# A minibinder against a NifX-family protein

The surface this binder covers is made largely of loops, with an exposed phenylalanine and a proline bordered by charged side chains and a small hydrophobic patch on the strands. It belongs to a predicted Fe-Mo cluster-binding protein of the NifX family from Rhodospirillaceae. All structures and binding effects here are computed, and only experiments could confirm them.

Target sequence: MSIRVAVASQDGKTVHQHFGQATQFVICDLDGPTIRVIERRANQPSCGGDVDGEPGHDEDRIQQTIDLIADCRAVVVARIGLGAQRRLEAQGIDAFMIPDFIERALRRLSASGLLDQPPGPGGGGRRWLAE

Starting binder, 90 residues: NPYSRSKGLYPDSPEELAEAIEKILIAQFEEQADNVPPPSVVWYLSLLETKEEKRLMLKIAKRQLKRVKSKRMRRFLRRVIKRVEKLLKQ

The two are predicted to dock like this:
């Protein structure tokens, strides 16, 4: 049974983007050690988010990004804020912060067994493969 | 795809590998805007499986150390350099 994940990456090689600044998601289906690239989905990031400070505007952009990956069990990013992570979790999407090569990040995530559990409400962003 | 393991998800050349390592390192600098702690040096060392990867990380970390003004990130970079140099002697 395959599990769909979204990876925030413009270059298709590295997990290097913050969720709120992600310009593209690489969509992959994971089946044990096998990684199948499905497609790349372009994204319009928050409009400078951190600098603007307007809550309603940032919330709209965050929700648009969540909608773009709503078919995914999880999203893999370099960094994510607690607010965005909680919104993802409320919609059944776990967030993992794994700044790494995409291949290694996904193989380690698949091997961890964390995707075999229901999405976990109430947890903040975690550094699954770091101390 | 019968070869769907990681096709296109890993750098295909030394130049792409260097770019990838630098992007991963730089992503941690932008983390500072969110007021989160710097990443673990141990975690970054886990990215380095081959001598080529270690040598590239060393080169990039030394270059970034010349550019970065944050004392926290300079300390992180110095720790990475010291540990990678030690690994290359083994």
């Amino acid at each position: 049974m395959s599990i769909r994940v979204a990876v925030a990456s413009q270059d298709g090689k590295t997990v290097h983007q913050h969720f709120g600044q992600a310009t593209q998601f690489v969509i992959c289906d994971l089946d044990g050690p096998t990684i199948r690239v499905i497609e790349r989905r372009a994204n319009q990031p928050s409009c400078g988010g951190d600098v603007d400070g307007e809550p309603g505007h940032d919330e709209d952009r965050i929700q648009q990004t969540i909608d773009l990956i709503a078919d995914c069990r999880a999203v893999v990013v370099a960094r994510i804020g607690l607010g965005a992570q909680r919104r993802l979790e409320a919609q059944g999407i776990d967030a993992f912060m794994i700044p790494d090569f995409i291949e290694r990040a996904l193989r380690r995530l698949s091997a961890s067994g964390l995707l075999d559990q229901p999405p976990g409400p109430g947890g903040g962003g975690r550094r699954w493969l770091a101390e | 795809n019968p070869y769907s393991r990681s096709k296109g998800l890993y750098p295909d050349s030394p130049e792409e590998l260097a770019e990838a390592i630098e992007k991963i390192l730089i992503a941690q600098f932008e983390e500072q805007a969110d007021n989160v702690p710097p990443p673990s040096v141990v975690w970054y060392l886990s990215l380095l499986e081959t001598k080529e990867e270690k040598r590239l990380m060393l080169k990039i970390a030394k270059r970034q150390l010349k550019r970065v003004k944050s004392k926290r990130m300079r300390r992180f970079l110095r720790r990475v350099i010291k540990r990678v140099e030690k690994l290359l002697k083994q």

Each variant is made from the parent, the best design so far, and compared with it. Residues belong to the binder unless marked as the target's.

## Pro11Phe + Asp12Phe

In a binder loop, Pro11 rests on target Phe101 and Asp12 grazes target Lys13. What happens when both become phenylalanine?

Result: Predicted binding is much weaker, with no reliable pose. Two bulky rings may distort the loop.

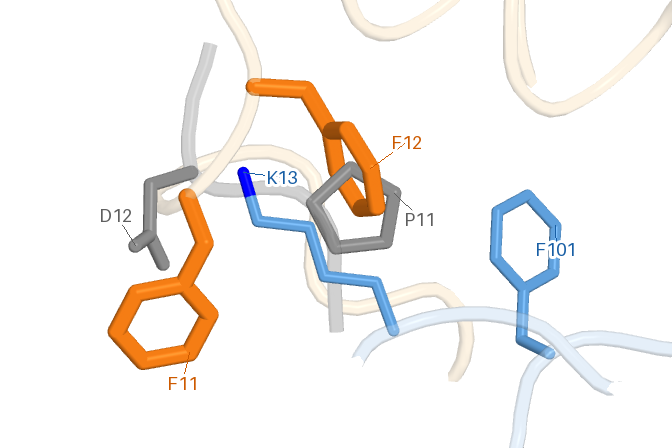
Pro11Phe + Asp12Phe near target Lys13 and Phe101, with old side chains gray, new ones orange and target residues blue. Only one of the repeated predictions is pictured each time, with dashes for its possible hydrogen bonds; the text follows the consensus of the predictions, so the two can differ.

## Tyr10Asp

Tyr10, in the same loop, also lies against target Phe101. How does aspartate fare here?

Result: The variant is far inferior by the score and cannot be placed confidently. A short, charged side chain probably cannot replace the packing between two rings.

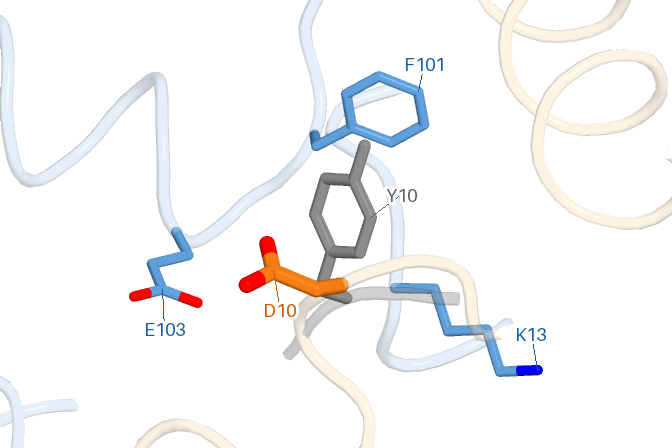
Tyr10Asp beside target Lys13, Phe101 and Glu103.

## Glu16Phe + Glu30Tyr

On helix 2, Glu16 brushes target Lys13 and Glu30 has no lasting contact. What do aromatic replacements do?

Result: Predicted binding is weaker, and the pose is uncertain. Losing negative charge near the target's basic residues may contribute.

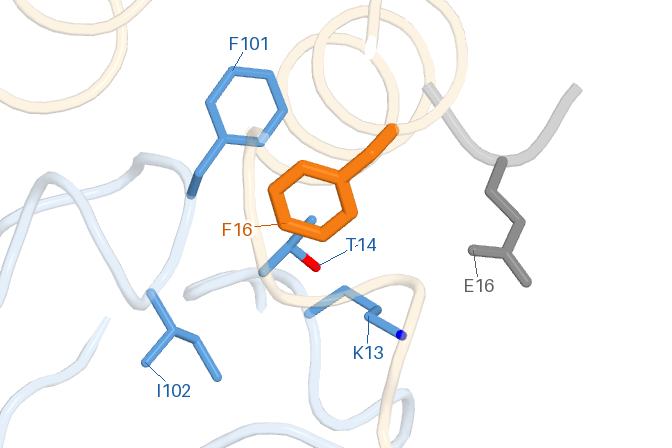
Glu16Phe, overlaid on the parent's pose, with target Lys13, Thr14 and Phe101.

## Glu31Met + Trp43Ile

Glu31 on helix 2 forms a salt bridge with target Arg79, while Trp43 on helix 3 touches target Pro99 and Ala130. What follows from methionine and isoleucine?

Result: Predicted binding is much stronger, and this variant becomes the parent. In a shifted pose, Met31 meets target Arg79, Met97, Pro99 and Trp128, and Ile43 and Tyr3 meet target Arg104. Asp34 takes over the salt bridge, and Pro37 reaches target Trp128. Flexible methionine may suit this largely nonpolar patch, and removing tryptophan may let the helices settle, but neither change is tested alone.

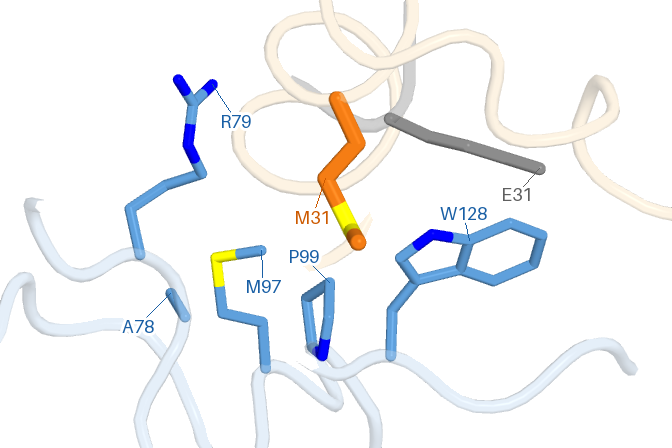
Glu31Met, with the old binder overlaid on the new pose, near target Arg79, Met97, Pro99 and Trp128.

## Leu9Ile

Leu9 on helix 1 sits against target Val37 and Ile102. Does its isomer make a difference?

Result: The variant is superior by the score and is carried forward. Ile9 contacts target Val37 and Glu103. Elsewhere, Tyr44 gains hydrogen bonds to target Asp100 and Arg104 and packing against target Phe101, so the benefit may be partly indirect.

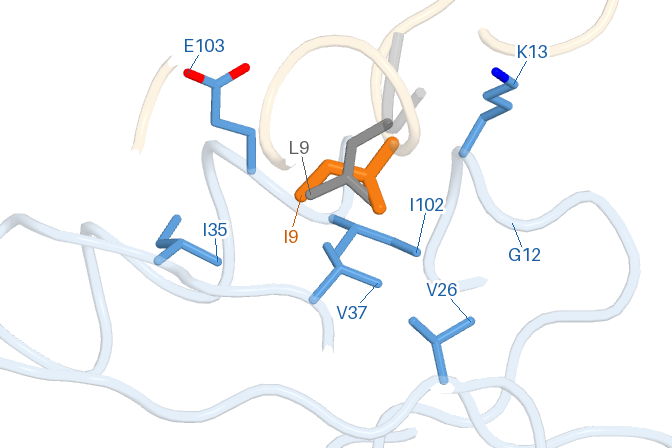
Leu9Ile among target Val37, Ile102 and Glu103.

## Tyr44Glu

Tyr44 on helix 3 now engages target Asp100, Phe101 and Arg104. What does glutamate do in its place?

Result: Predicted binding becomes much weaker. The pose shifts, and Glu44 only skims target Asp100 and Arg104. Losing the ring probably matters, and the target aspartate may repel the new charge.

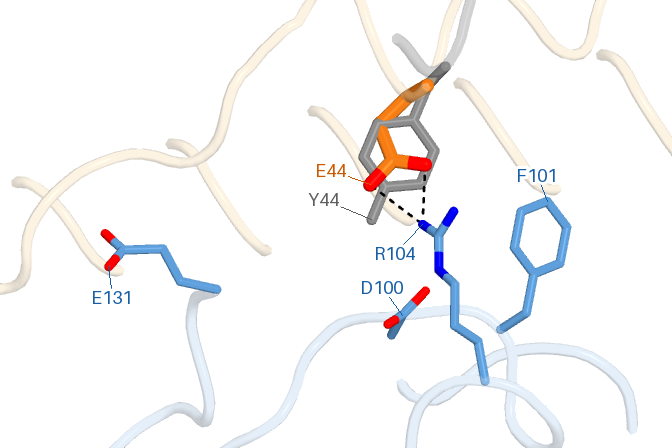
Tyr44Glu with target Asp100, Phe101 and Arg104.

## Ile9Thr

Ile9 leans on target Val37 and Glu103. How does the smaller, more polar threonine compare?

Result: The two are about level by the score, and the parent stays. Thr9 makes only glancing contacts with target Gly12, Lys13, Val37 and Glu103, suggesting that tight packing here is dispensable.

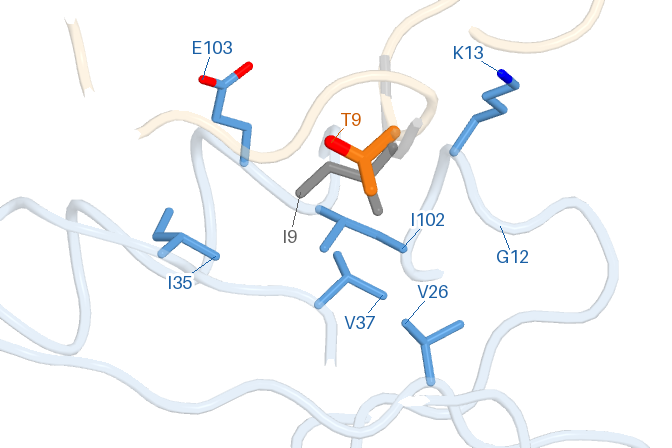
Ile9Thr near target Gly12, Lys13, Val37 and Glu103.

## Glu30Gln

Glu30 lies just within reach of target Arg79. What is the effect of a neutral amide?

Result: Predicted binding is weaker. Gln30 holds no stable contact. The acid may attract the target arginine even without a close salt bridge.

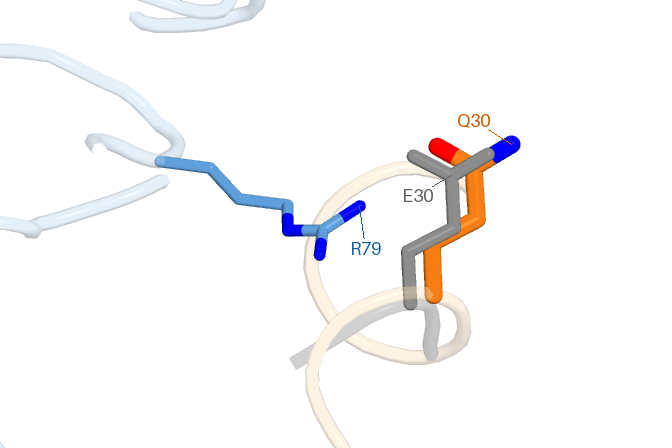
Glu30Gln beside target Arg79.

## Ser6Lys

Ser6 on helix 1 lightly touches target Glu103. What does a positive charge bring?

Result: Predicted binding is essentially unchanged, and serine is retained. Lys6 forms a salt bridge with target Glu103, but exposed ion pairs often barely repay the cost of shedding water.

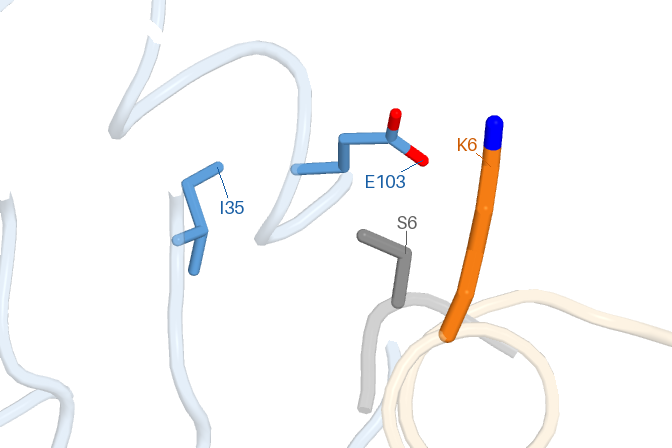
Ser6Lys with target Ile35 and Glu103.

## Tyr44Trp + Leu45Ile

Tyr44 hydrogen-bonds to target Asp100 and Arg104, while its neighbor Leu45 has no regular target partner. How do tryptophan and isoleucine perform?

Result: By the score, the pair is far inferior. Neither new residue keeps a contact, although Ile43 reaches target Glu131. Tryptophan's extra bulk and missing hydroxyl are plausible causes, but the second change may contribute.

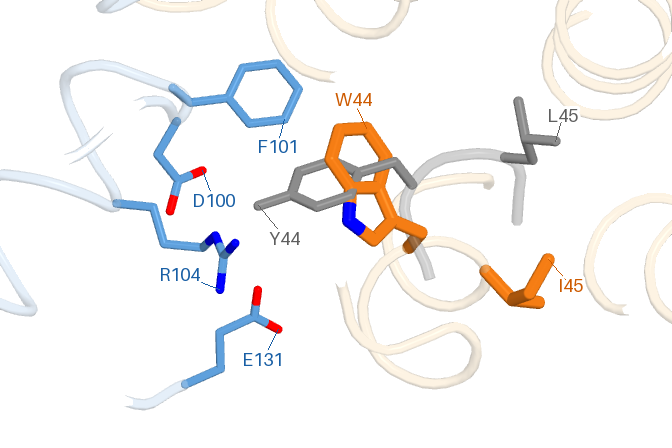
Tyr44Trp + Leu45Ile near target Asp100, Phe101, Arg104 and Glu131.

## Lys23Arg

Lys23 on helix 2 forms a salt bridge with target Asp11 and rests on target His16. Does arginine behave differently?

Result: Predicted binding is about the same, so lysine stays. Arg23 keeps both interactions, suggesting that either positive side chain serves.

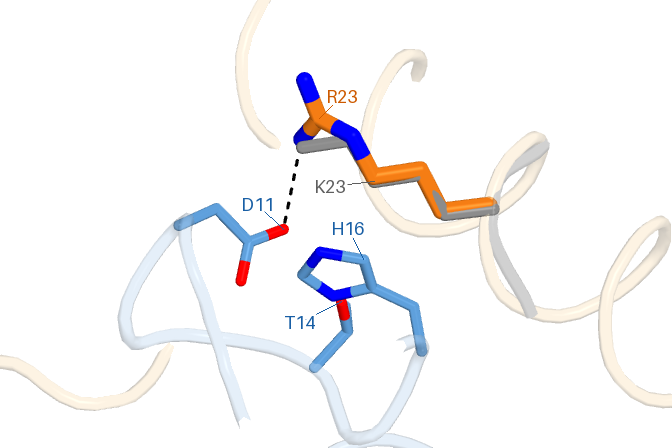
Lys23Arg beside target Asp11, Thr14 and His16.

## Pro11Gln + Tyr44Arg

Pro11 touches target Lys13 and Phe101, and Tyr44 spans target Asp100, Phe101 and Arg104. What comes of glutamine and arginine?

Result: Predicted binding is far weaker. The binder shifts, Gln11 loses steady contact, and Arg44 forms a salt bridge with target Glu131. Ile21 gains target Phe101, but Ile9 and Tyr10 lose their packing. The new contacts apparently cannot offset the losses.

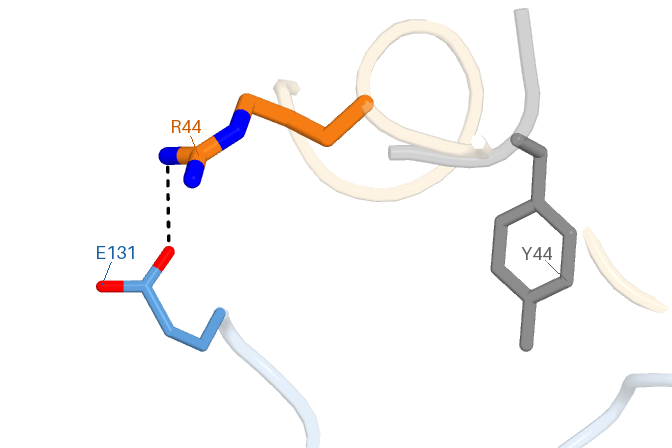
Tyr44Arg near target Glu131, with the old binder overlaid on the new pose.

## Ile9Val + Ile43Ala

Ile9 contacts target Val37 and Glu103, whereas Ile43 has no persistent contact in this parent. What happens when both shrink?

Result: This variant is far inferior by the score. It adopts a different pose, with Val9 grazing target His16 and Ala43 against target Ile98. Since threonine is tolerated at position 9, the alanine is a suspect, but the contacts do not settle the cause.

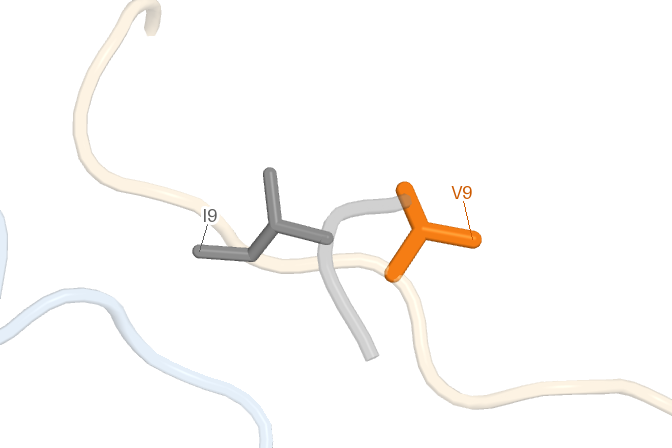
Ile9Val, with the old binder overlaid on the new pose and no target residue close enough to draw.

## Ile9Lys + Met31Ile

Ile9 adjoins target Val37 and Glu103, and Met31 covers target Pro99. How do lysine and isoleucine compare?

Result: Predicted binding is much weaker, and no dependable pose emerges. A charge beside the hydrophobic patch, a branched side chain at position 31, or both could be responsible.

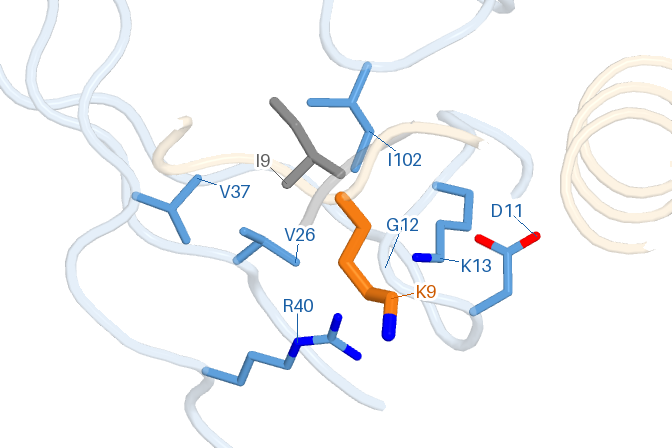
Ile9Lys, overlaid on the parent's pose, with target Lys13, Val37, Arg40 and Ile102.

## Tyr10Trp + Ala20Asn

Tyr10 in the loop and Ala20 on helix 2 both touch target Phe101. What do larger side chains do?

Result: The pair proves far inferior by the score, leaving the pose unresolved. Either change might crowd the target ring.

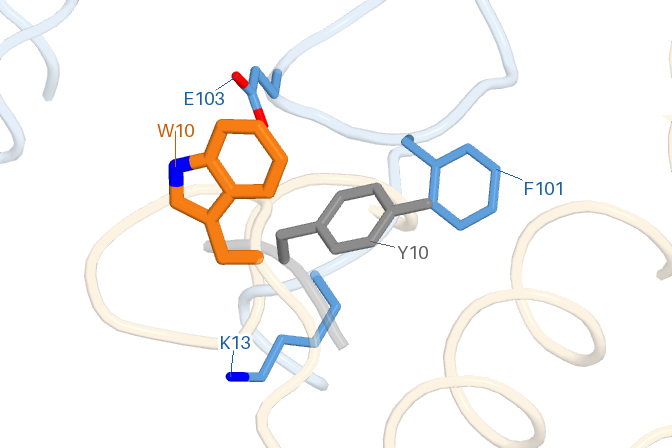
Tyr10Trp, overlaid on the parent's pose, with target Lys13, Phe101 and Glu103.

## Ile24Ala + Tyr44Leu

Ile24 on helix 2 contacts target Thr14, Asp100 and Phe101, and Tyr44 shares the last two. What follows from alanine and leucine?

Result: Predicted binding is much weaker. In a shifted pose, Ala24 retains only target Asp100 and Leu44 disengages. Tyr10 and Lys23 gain contacts, while Pro11, Val36 and Leu47 lose some. Together, the changes probably loosen the packing around target Phe101.

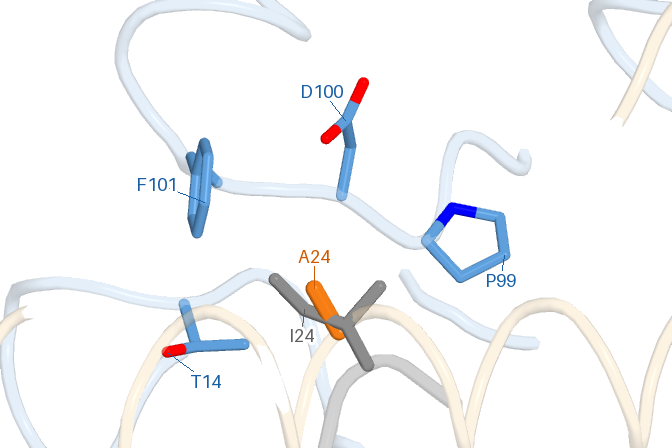
Ile24Ala with target Thr14, Pro99, Asp100 and Phe101.

## Gln28Glu

Gln28 on helix 2 lies against target Pro99 and hydrogen-bonds to its backbone. How does the similarly shaped acid fare?

Result: It is far inferior by the score. The binder docks differently, with Glu28 against target Met97. The likely reason is that charged glutamate cannot donate a hydrogen bond to a backbone carbonyl.

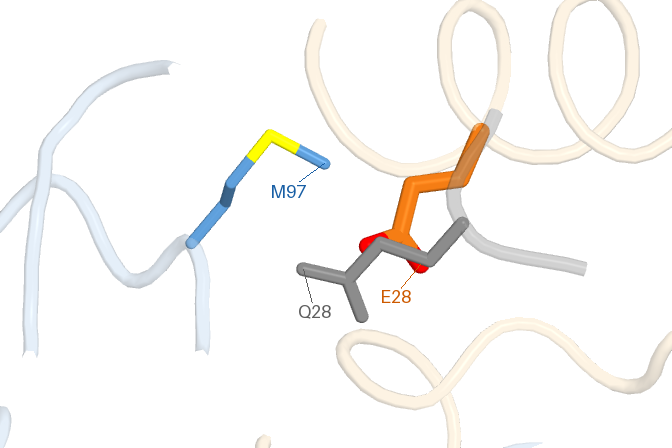
Gln28Glu near target Met97, with the old binder overlaid on the new pose.

## Ala27Met + Ile43Val

Ala27 on helix 2 sits on target Pro99, and Ile43 lacks a steady partner. What do methionine and valine bring?

Result: Predicted binding is much weaker. Met27 touches target His16 and Pro99, Val43 brushes target Arg104, and Ile21 gains target Phe101. These added contacts do not explain the decline.

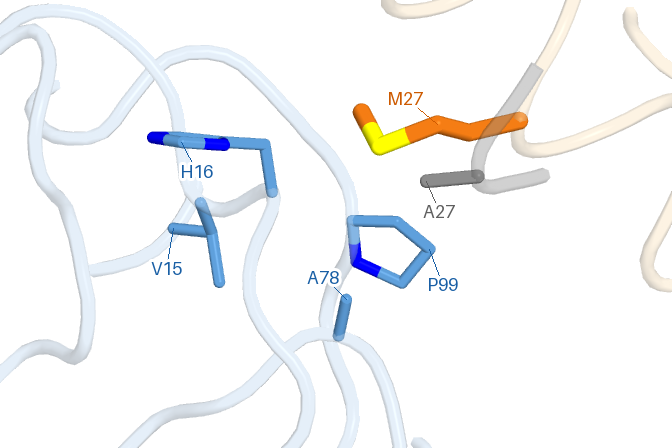
Ala27Met among target Val15, His16, Ala78 and Pro99.

## The final design and what the target wants

The best design carries Leu9Ile + Glu31Met + Trp43Ile. Its predicted binding is much stronger than the starting binder's, and its interface is modelled with confidence.

Final sequence: NPYSRSKGIYPDSPEELAEAIEKILIAQFEMQADNVPPPSVVIYLSLLETKEEKRLMLKIAKRQLKRVKSKRMRRFLRRVIKRVEKLLKQ

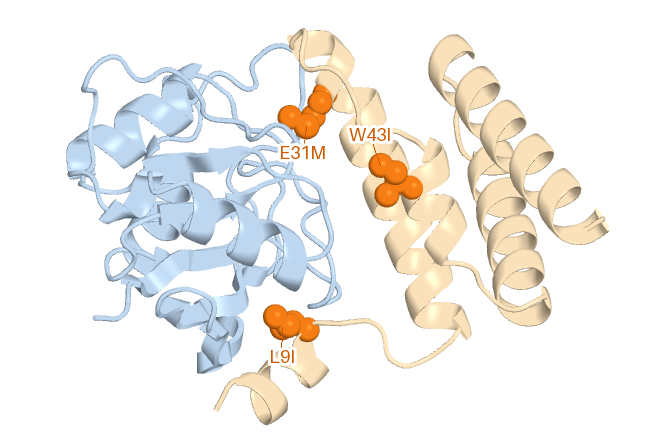
The final complex, with the target pale blue, the binder pale orange and the changed side chains as orange spheres.

The predictions favor surrounding target Phe101 with Tyr10, Pro11, Leu17, Ala20, Ile24, Tyr44 and Leu47. Tyrosine suits position 44, apparently because it combines ring packing with hydrogen bonds to target Asp100 and Arg104. Over target Pro99, they favor small Ala27, a hydrogen-bond donor at 28 and flexible Met31, introduced together with Ile43.

At the rim, the predictions favor acids at 30 and 34 near target Arg79, and accept lysine or arginine at 23 and isoleucine or threonine at 9. They argue against acids at 10, 28 and 44 and, on the less direct evidence of paired changes, against adding bulk or opening gaps around target Phe101 and Pro99.